The target is a bacterial thioredoxin family protein: MKQRKRILGGLAGAALIVSSTTAIAQANREESIYPEPEVAPKEIKAALAKAGREHKRVILDFGGDWCGDCRVLDRFFHQEPNASLVKAHFVLVHVNIGQFDRNQEIAKQYGVPLAKGVPALAVLDAKGHPVFSQKQGEFESMRKMDPASVTQFLKRWKR

The starting binder is a nanobody, numbered sequentially along its chain: DVQLVESGGGLVQPGGSLRLSCAASGFTFSIALMGWFRQAPGKEREFIGAIRVSSGKTYYEVSEKGRFTISRDNSKNTLYLQMNSLRPEDTAVYYCAAISPENFLKVWAYWGQGTLVTVSS

Backbone model:
Amino acid sequence: MKQRKRILGGLAGAALIVSSTTAIAQANREESIYPEPEVAPKEIKAALAKAGREHKRVILDFGGDWCGDCRVLDRFFHQEPNASLVKAHFVLVHVNIGQFDRNQEIAKQYGVPLAKGVPALAVLDAKGHPVFSQKQGEFESMRKMDPASVTQFLKRWKR
Amino acid sequence: DVQLVESGGGLVQPGGSLRLSCAASGFTFSIALMGWFRQAPGKEREFIGAIRVSSGKTYYEVSEKGRFTISRDNSKNTLYLQMNSLRPEDTAVYYCAAISPENFLKVWAYWGQGTLVTVSS
């Protein structure tokens, strides 16, 4: 899709640019964080069910693969001590917003104004009621934020 | 009475640079989310990036990272797209757009008429 990086155009026509082109394509292919936008309702429903079974809350993370600060936030979610806090207390769902034009109804439902900046977070109880909704650009500048501010957020909003 | 008018398009050689402008009126520019798109003949419209005008925070489509820079001048209600290292595949009509500050769900509601950029030797 348009959101994937194609630094070299991805067209390896010729047989034996093979190793270099393949390696460059693989090295430049960043891991996708946000699934296709249309899966969000199904993933949220599954996350709420899992949170109910495991006595956890759900984090909705609105953003996209194109978003550098979204990638930084996701990295902070997956390094310690945040990774253990997330695993113990939350079900993390990535909600792909397209080019600020997908899933805005979901964001509105959970009180998150996407035009105020991304990444944007909501925290839901297991019944789907928001206990926190990002209203301003609190996480917009993740490249300037300390991982510890994510830790404090997780500790504040865990069950 | 929202109006977006692009300018600065034209013919440029491969490897060259071009700066596009988008003059905006009819809404509060300083709190808008503004964006740049392009459309090559026979292709779908393609997102380039966006800017929150109030903060200057920019968001770019990953495939074009590094060559294109979005900026704005609040005193002139003007959005800019600086394009460097242009390639023939950058040939397209370039559009600026805005998300309505009044109706968040009606996403890219306002569009300019576009300015043609041709990259050709």

All structures and binding effects here are predictions from computer-built interfaces, and none has been measured.

What happens if we make V107D in the binder's CDR3? The modelled interaction gets weaker, so the starting design remains the incumbent. V107 rests against the target's D101, and an aspartate would set one negative charge beside another. Repulsion is a reasonable inference, though the mutant cannot be placed reliably enough to show it.

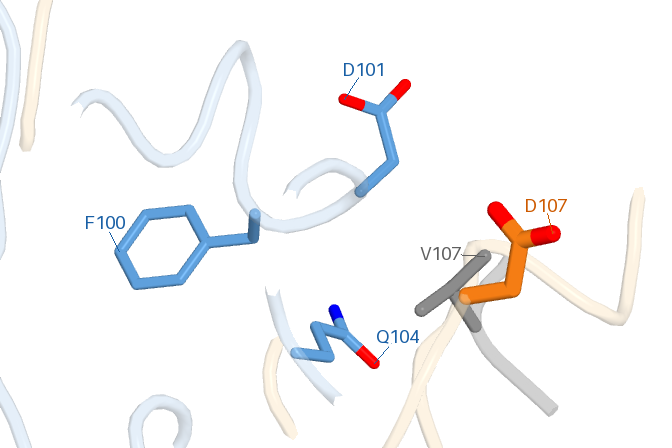
V107D is shown near the target's F100, D101 and Q104, with the old side chain in gray, the new one in orange and target residues in blue. Dashes in these pictures mark polar contacts in a single prediction; some don't hold up in repeat predictions, and the text doesn't count them.

How about two lysines, Y59K in CDR2 and W108K in CDR3? The pair is computed to be very unfavorable. In the incumbent, Y59 lies against the target's W66, F100 and V118 and hydrogen-bonds to E140 and the V118 backbone, while the binder's W108 bonds to the backbone of the target's Q99. Flexible, charged chains probably replace these rings poorly, but the mutant has no dependable pose and we cannot divide the blame.

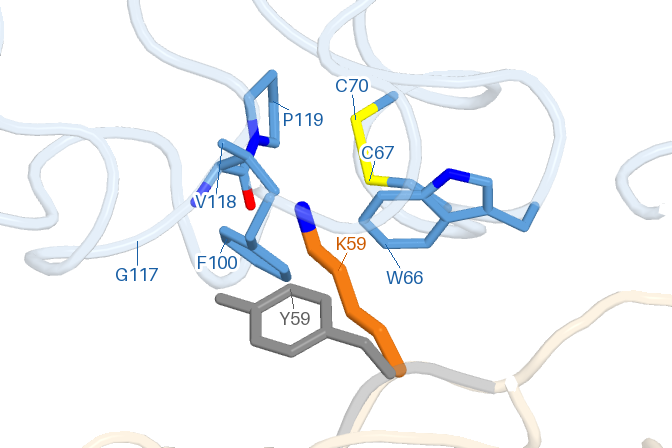
Y59K is laid onto the incumbent's pose among target residues including W66, F100 and V118.

What do you expect from R52Y in CDR2 together with V107E? The predicted effect is negative. R52 forms a salt bridge with the target's E140 and hydrogen-bonds to the backbone at A115 and K116. Tyrosine cannot keep the salt bridge, and glutamate again brings an acid toward the target's D101. Either could hurt, and how this mutant would sit is uncertain.

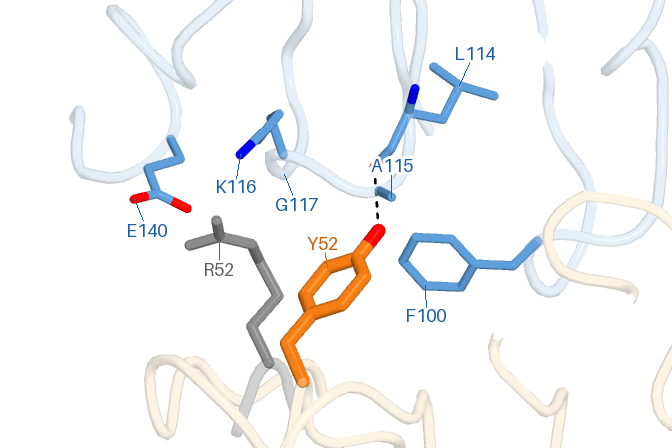
R52Y appears with the target's A115, K116 and E140.

Where do Y59L and the CDR3 edit L105T take us? This mutant is expected to be a weaker binder. Leucine at 59 stays hydrophobic but has neither the ring nor the hydroxyl of tyrosine. Threonine shortens L105, which leans on the target's helical residues Q104, E105 and K108. Lost packing at both sites is plausible, although there is no trustworthy structure to check.

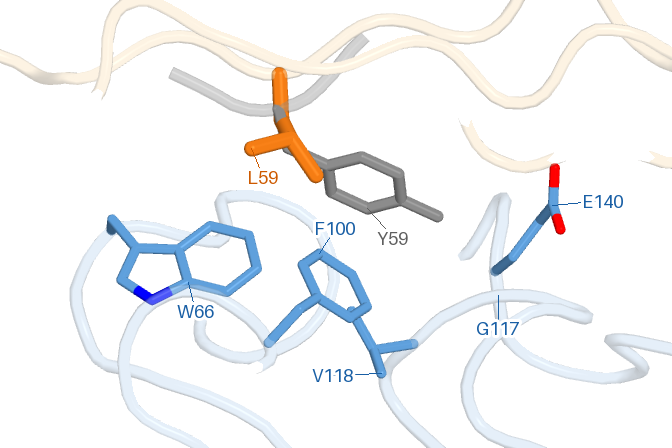
Y59L is drawn beside the target's W66, F100, V118 and E140.

How does the binder respond to S55G in CDR2 plus W108F? The modelled interaction gets much weaker, and no clear binding arrangement emerges. S55 only grazes the target's E140, whereas W108 has its hydrogen bond to the target's Q99. Phenylalanine is aromatic but lacks the indole NH, which makes it the natural suspect. Still, glycine could also loosen CDR2.

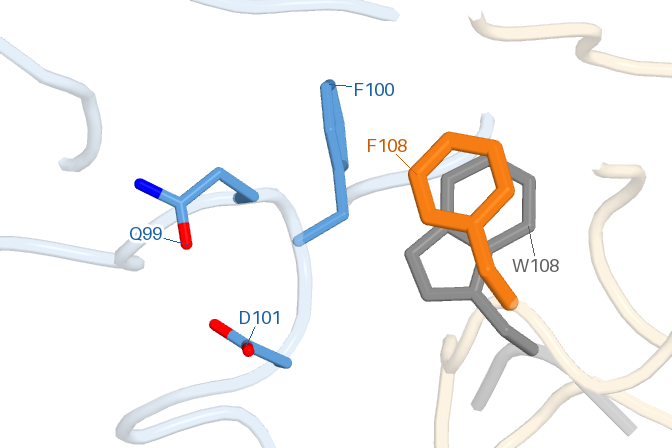
W108F is seen with the target's Q99, F100 and D101.

What if two neighbors change together, as V107Y and W108R? The combination is computed to be unfavorable. Tyrosine adds bulk where valine meets the target's D101. Arginine might in principle pair with that aspartate, but it gives up the rigid ring that presents a hydrogen bond to the target's Q99. With the mutant's placement unresolved, crowding and a lost bond remain conjectures.

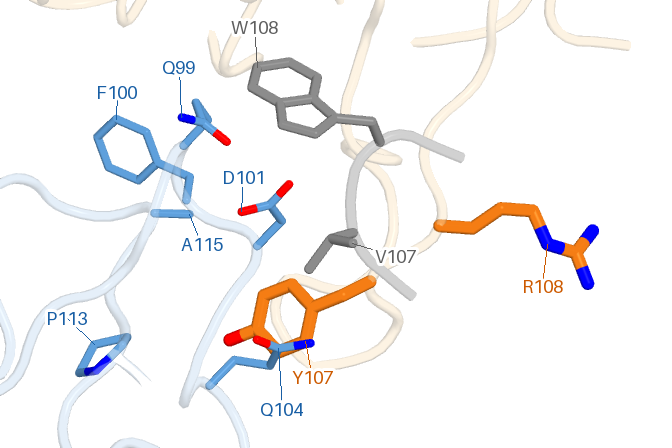
V107Y and W108R are laid onto the incumbent's pose near the target's Q99, F100, D101 and Q104.

And L33I in CDR1, combined with V107G? The modelled interaction gets stronger, and this mutant becomes the incumbent. I33 sits against the target's F100, as leucine did. G107 only brushes the target's D101 and Q104, while the binder's L105 gains a backbone hydrogen bond to that Q104. Removing the valine side chain may let CDR3 settle more comfortably, though isoleucine could contribute too.

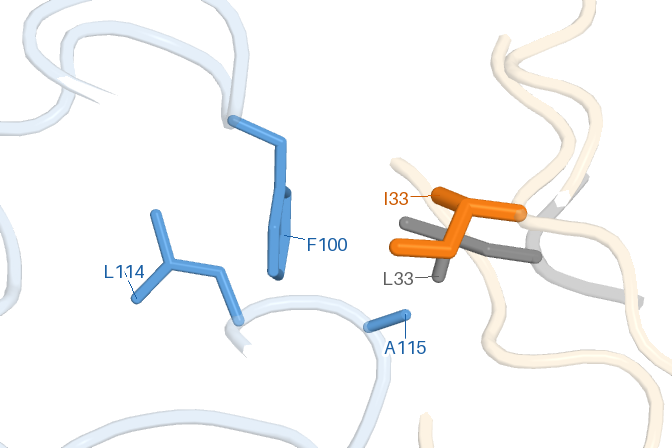
L33I is shown with the target's F100, L114 and A115.

On this background, what comes of Y59A with L105P? The predicted effect is strongly negative. Alanine removes the ring that covers the target's W66, F100 and V118. Proline constrains the backbone just where L105 hydrogen-bonds to the target's Q104, and it also lacks leucine's reach. Both explanations rest on the incumbent's contacts, since the mutant finds no convincing pose.

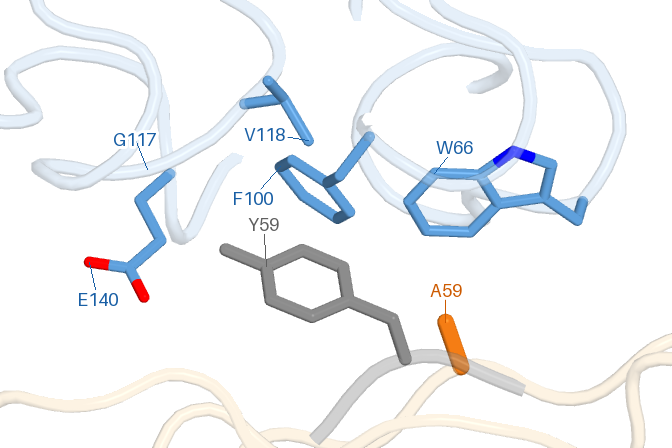
Y59A appears among the target's W66, F100, V118 and E140.

What does Y59P do by itself? The mutant is expected to be a far weaker binder, and here a single position is responsible. Its new contacts cannot be established, but proline offers neither tyrosine's broad face nor its hydroxyl for bonding to the target's V118 and E140. It may also distort the binder's backbone, so the cost need not come from lost contacts alone.

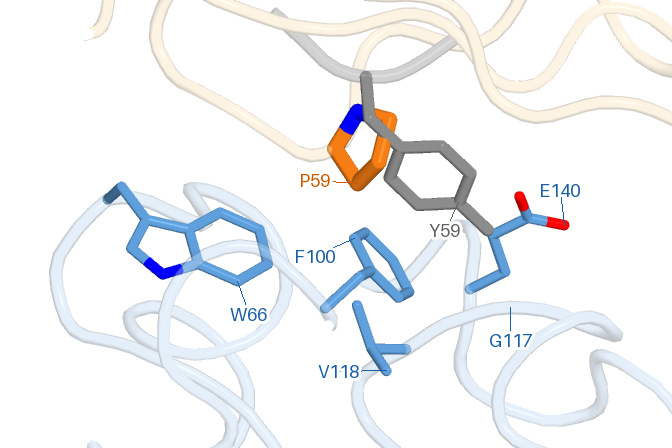
Y59P is drawn with the target's W66, F100, G117 and V118.

Which way do R52I and L105V move the prediction? Together they are computed to be favorable, and both enter the incumbent. The salt bridge from R52 to the target's E140 disappears, as do its bond to the target's A115 backbone and the bond from the binder's Y59 to E140. In exchange, I52 nestles against the target's F100, A115 and G117, while the binder's I33 reaches A115 and its A50 meets F100. V105 keeps the backbone bond to the target's Q104 but loses leucine's packing. Closer nonpolar contact around F100 seems to outweigh these losses.

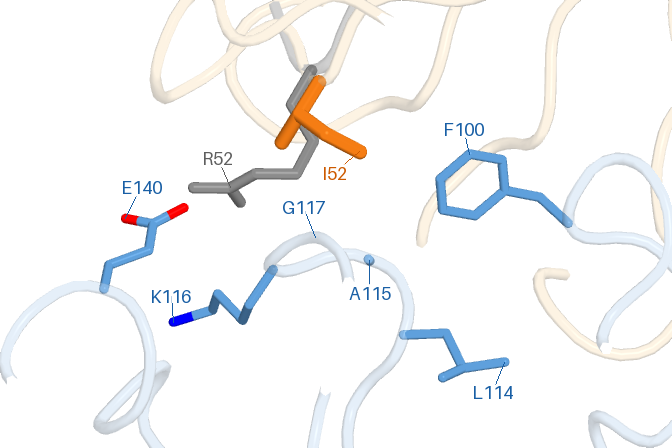
R52I is shown amid the target's F100, A115, G117 and E140.

What follows if V105L puts the leucine back? The predicted effect is positive, and the edit is carried forward. L105 again lies along the target's Q104, E105 and K108, although its backbone hydrogen bond goes and the binder's F104 slips off the target's A115. Those polar helix residues have nonpolar stems, which leucine presumably reaches better than valine. The comparison also points to R52I as the source of the previous gain.

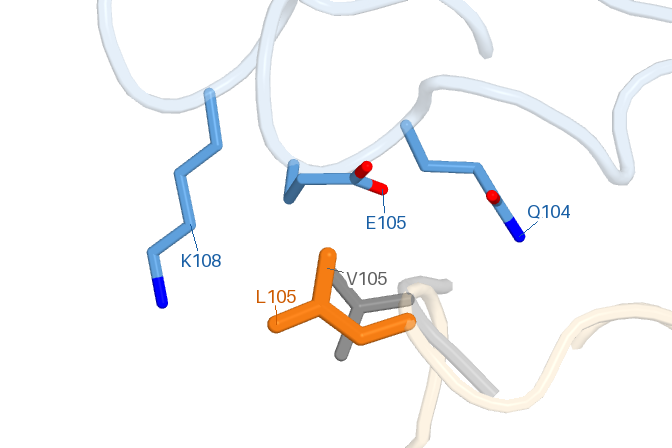
V105L is seen beside the target's Q104, E105 and K108.

How do two tyrosines in CDR3, L105Y and K106Y, compare with the incumbent? The modelled interaction gets weaker. Y105 still meets the target's Q104 and K108 but no longer E105, while position 106 only skims Q104 before and after. A flat ring may fit this helix less well than a branched chain, though K106Y could have a cost of its own.

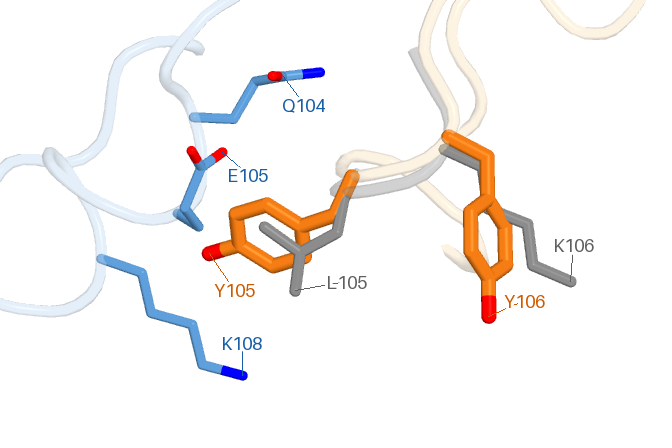
L105Y and K106Y appear with the target's Q104, E105 and K108.

What about F104T and W108Q in the same loop? This pair is computed to be highly unfavorable. In the incumbent, F104 presses on the target's Q104 and L114, and W108 rests on the target's D101 as well as bonding to Q99. Neither replacement holds a lasting contact, and the binder's L105 loses the target's E105. The framework gains some packing, F37 on the target's Q99 and F47 on its W66, but apparently too little to compensate for the missing rings.

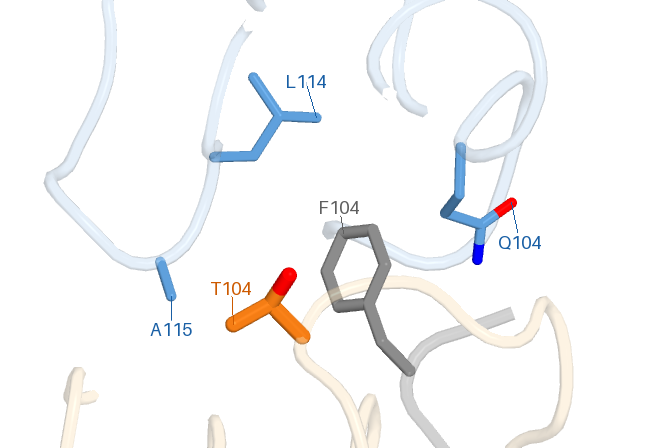
F104T is drawn near the target's Q104, L114 and A115.

How would you rank a mutant carrying I52P and K106R? It is expected to be a much weaker binder. I52 touches the target's F100, A115, K116 and G117, of which proline keeps only A115, and R106 finds no stable partner. Elsewhere, the binder's Y59, F104 and L105 lose the target's C67, L114 and K108, respectively. Such scattered losses suggest a shift across the interface, perhaps because proline reshapes CDR2.

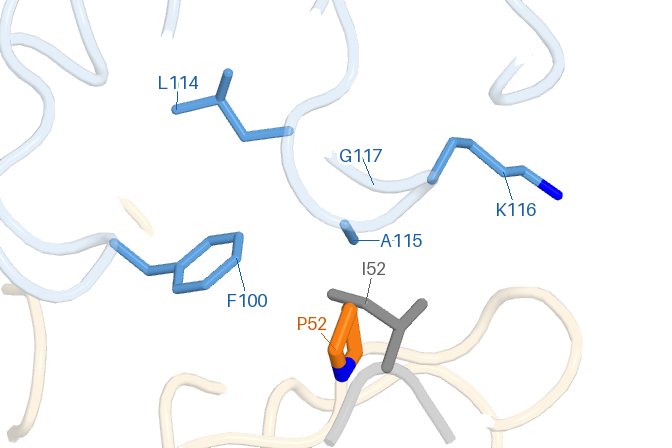
I52P is shown with the target's F100, A115, K116 and G117.

What is the effect of S54N in CDR2 alongside L105S? The predicted effect is negative. Position 54 loses its faint contact with the target's A115, and S105 merely grazes the target's Q104 and E105. The binder's F104 regains A115, without rescuing the result. Asparagine may play a part, but the outcome agrees with the idea that short side chains at 105 leave the helix poorly covered.

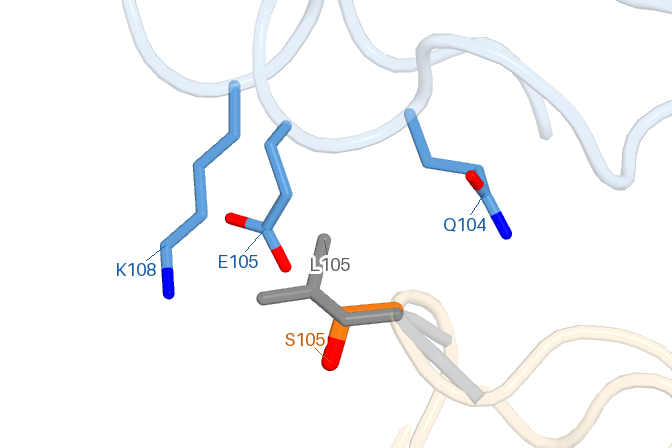
L105S appears beside the target's Q104, E105 and K108.

Suppose we pair I52Y with F104R: what then? The modelled interaction gets far weaker. Tyrosine may be too large for the space isoleucine fills by the target's F100 and A115. Arginine puts a charge where phenylalanine meets the target's hydrophobic L114. Both are inferences, because the mutant's position on the target is poorly defined.

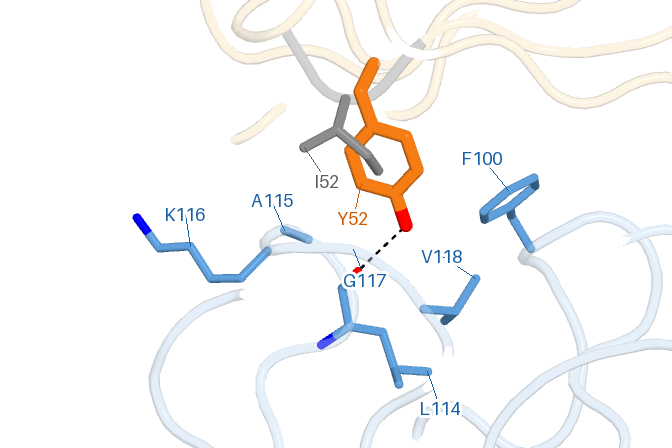
I52Y is seen among target residues including F100, A115, K116 and G117.

What does W108K do without a partner edit? It is computed to be strongly unfavorable, and the incumbent stands. Lysine keeps neither the bond to the target's Q99 nor the contact with D101, despite that residue's opposite charge. The binder's I52 also comes away from the target's F100 and G117, and its K57 stops packing against E140, although framework residues F37 and F47 gain contacts. Tryptophan thus appears to help position the whole binder.

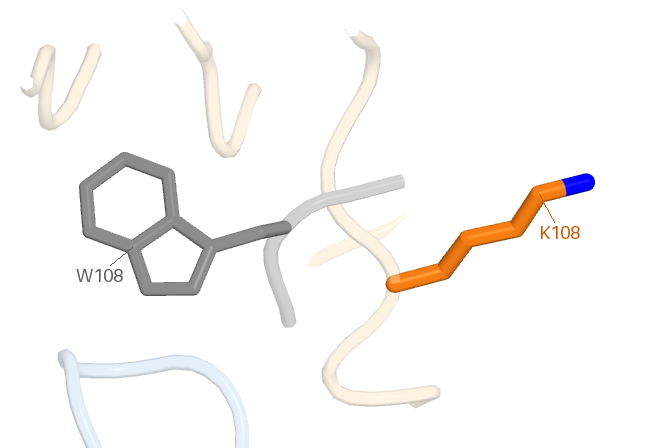
W108K is shown with the old binder laid onto the new pose and no target residue near enough to draw.

The best design overall carries L33I, R52I and V107G and is predicted to bind far more strongly than the start: DVQLVESGGGLVQPGGSLRLSCAASGFTFSIAIMGWFRQAPGKEREFIGAIIVSSGKTYYEVSEKGRFTISRDNSKNTLYLQMNSLRPEDTAVYYCAAISPENFLKGWAYWGQGTLVTVSS

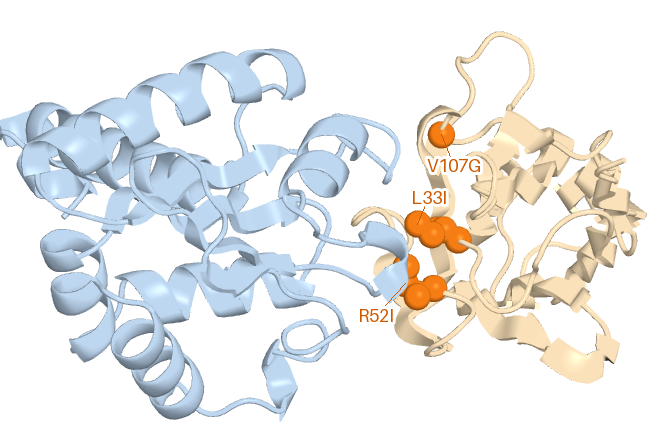
The whole final complex is shown with the target in pale blue, the binder in pale orange and the side chains that differ from the start as orange spheres.

So what does this target want from a binder? The predictions favor close nonpolar packing around its F100, supplied by the binder's I33, A50, I52, Y59 and I99. At binder position 52, isoleucine is preferred even to a salt-bridging arginine. At 59 they favor tyrosine, which covers the target's W66 and bonds to its V118 backbone, while the binder's K57 pairs with the target's D69.

In CDR3, they favor tryptophan at 108 for the target's Q99 and D101, and leucine at 105 for its Q104, E105 and K108. Phenylalanine at 104 and glycine at 107 also look suitable, though, like isoleucine at 33, they are supported only by paired edits. The predictions argue against replacing the binder's Y59 or W108 and against an acid at 107. More tentatively, they discourage proline or tyrosine at 52, a polar or charged residue at 104, and anything shorter or bulkier than leucine at 105.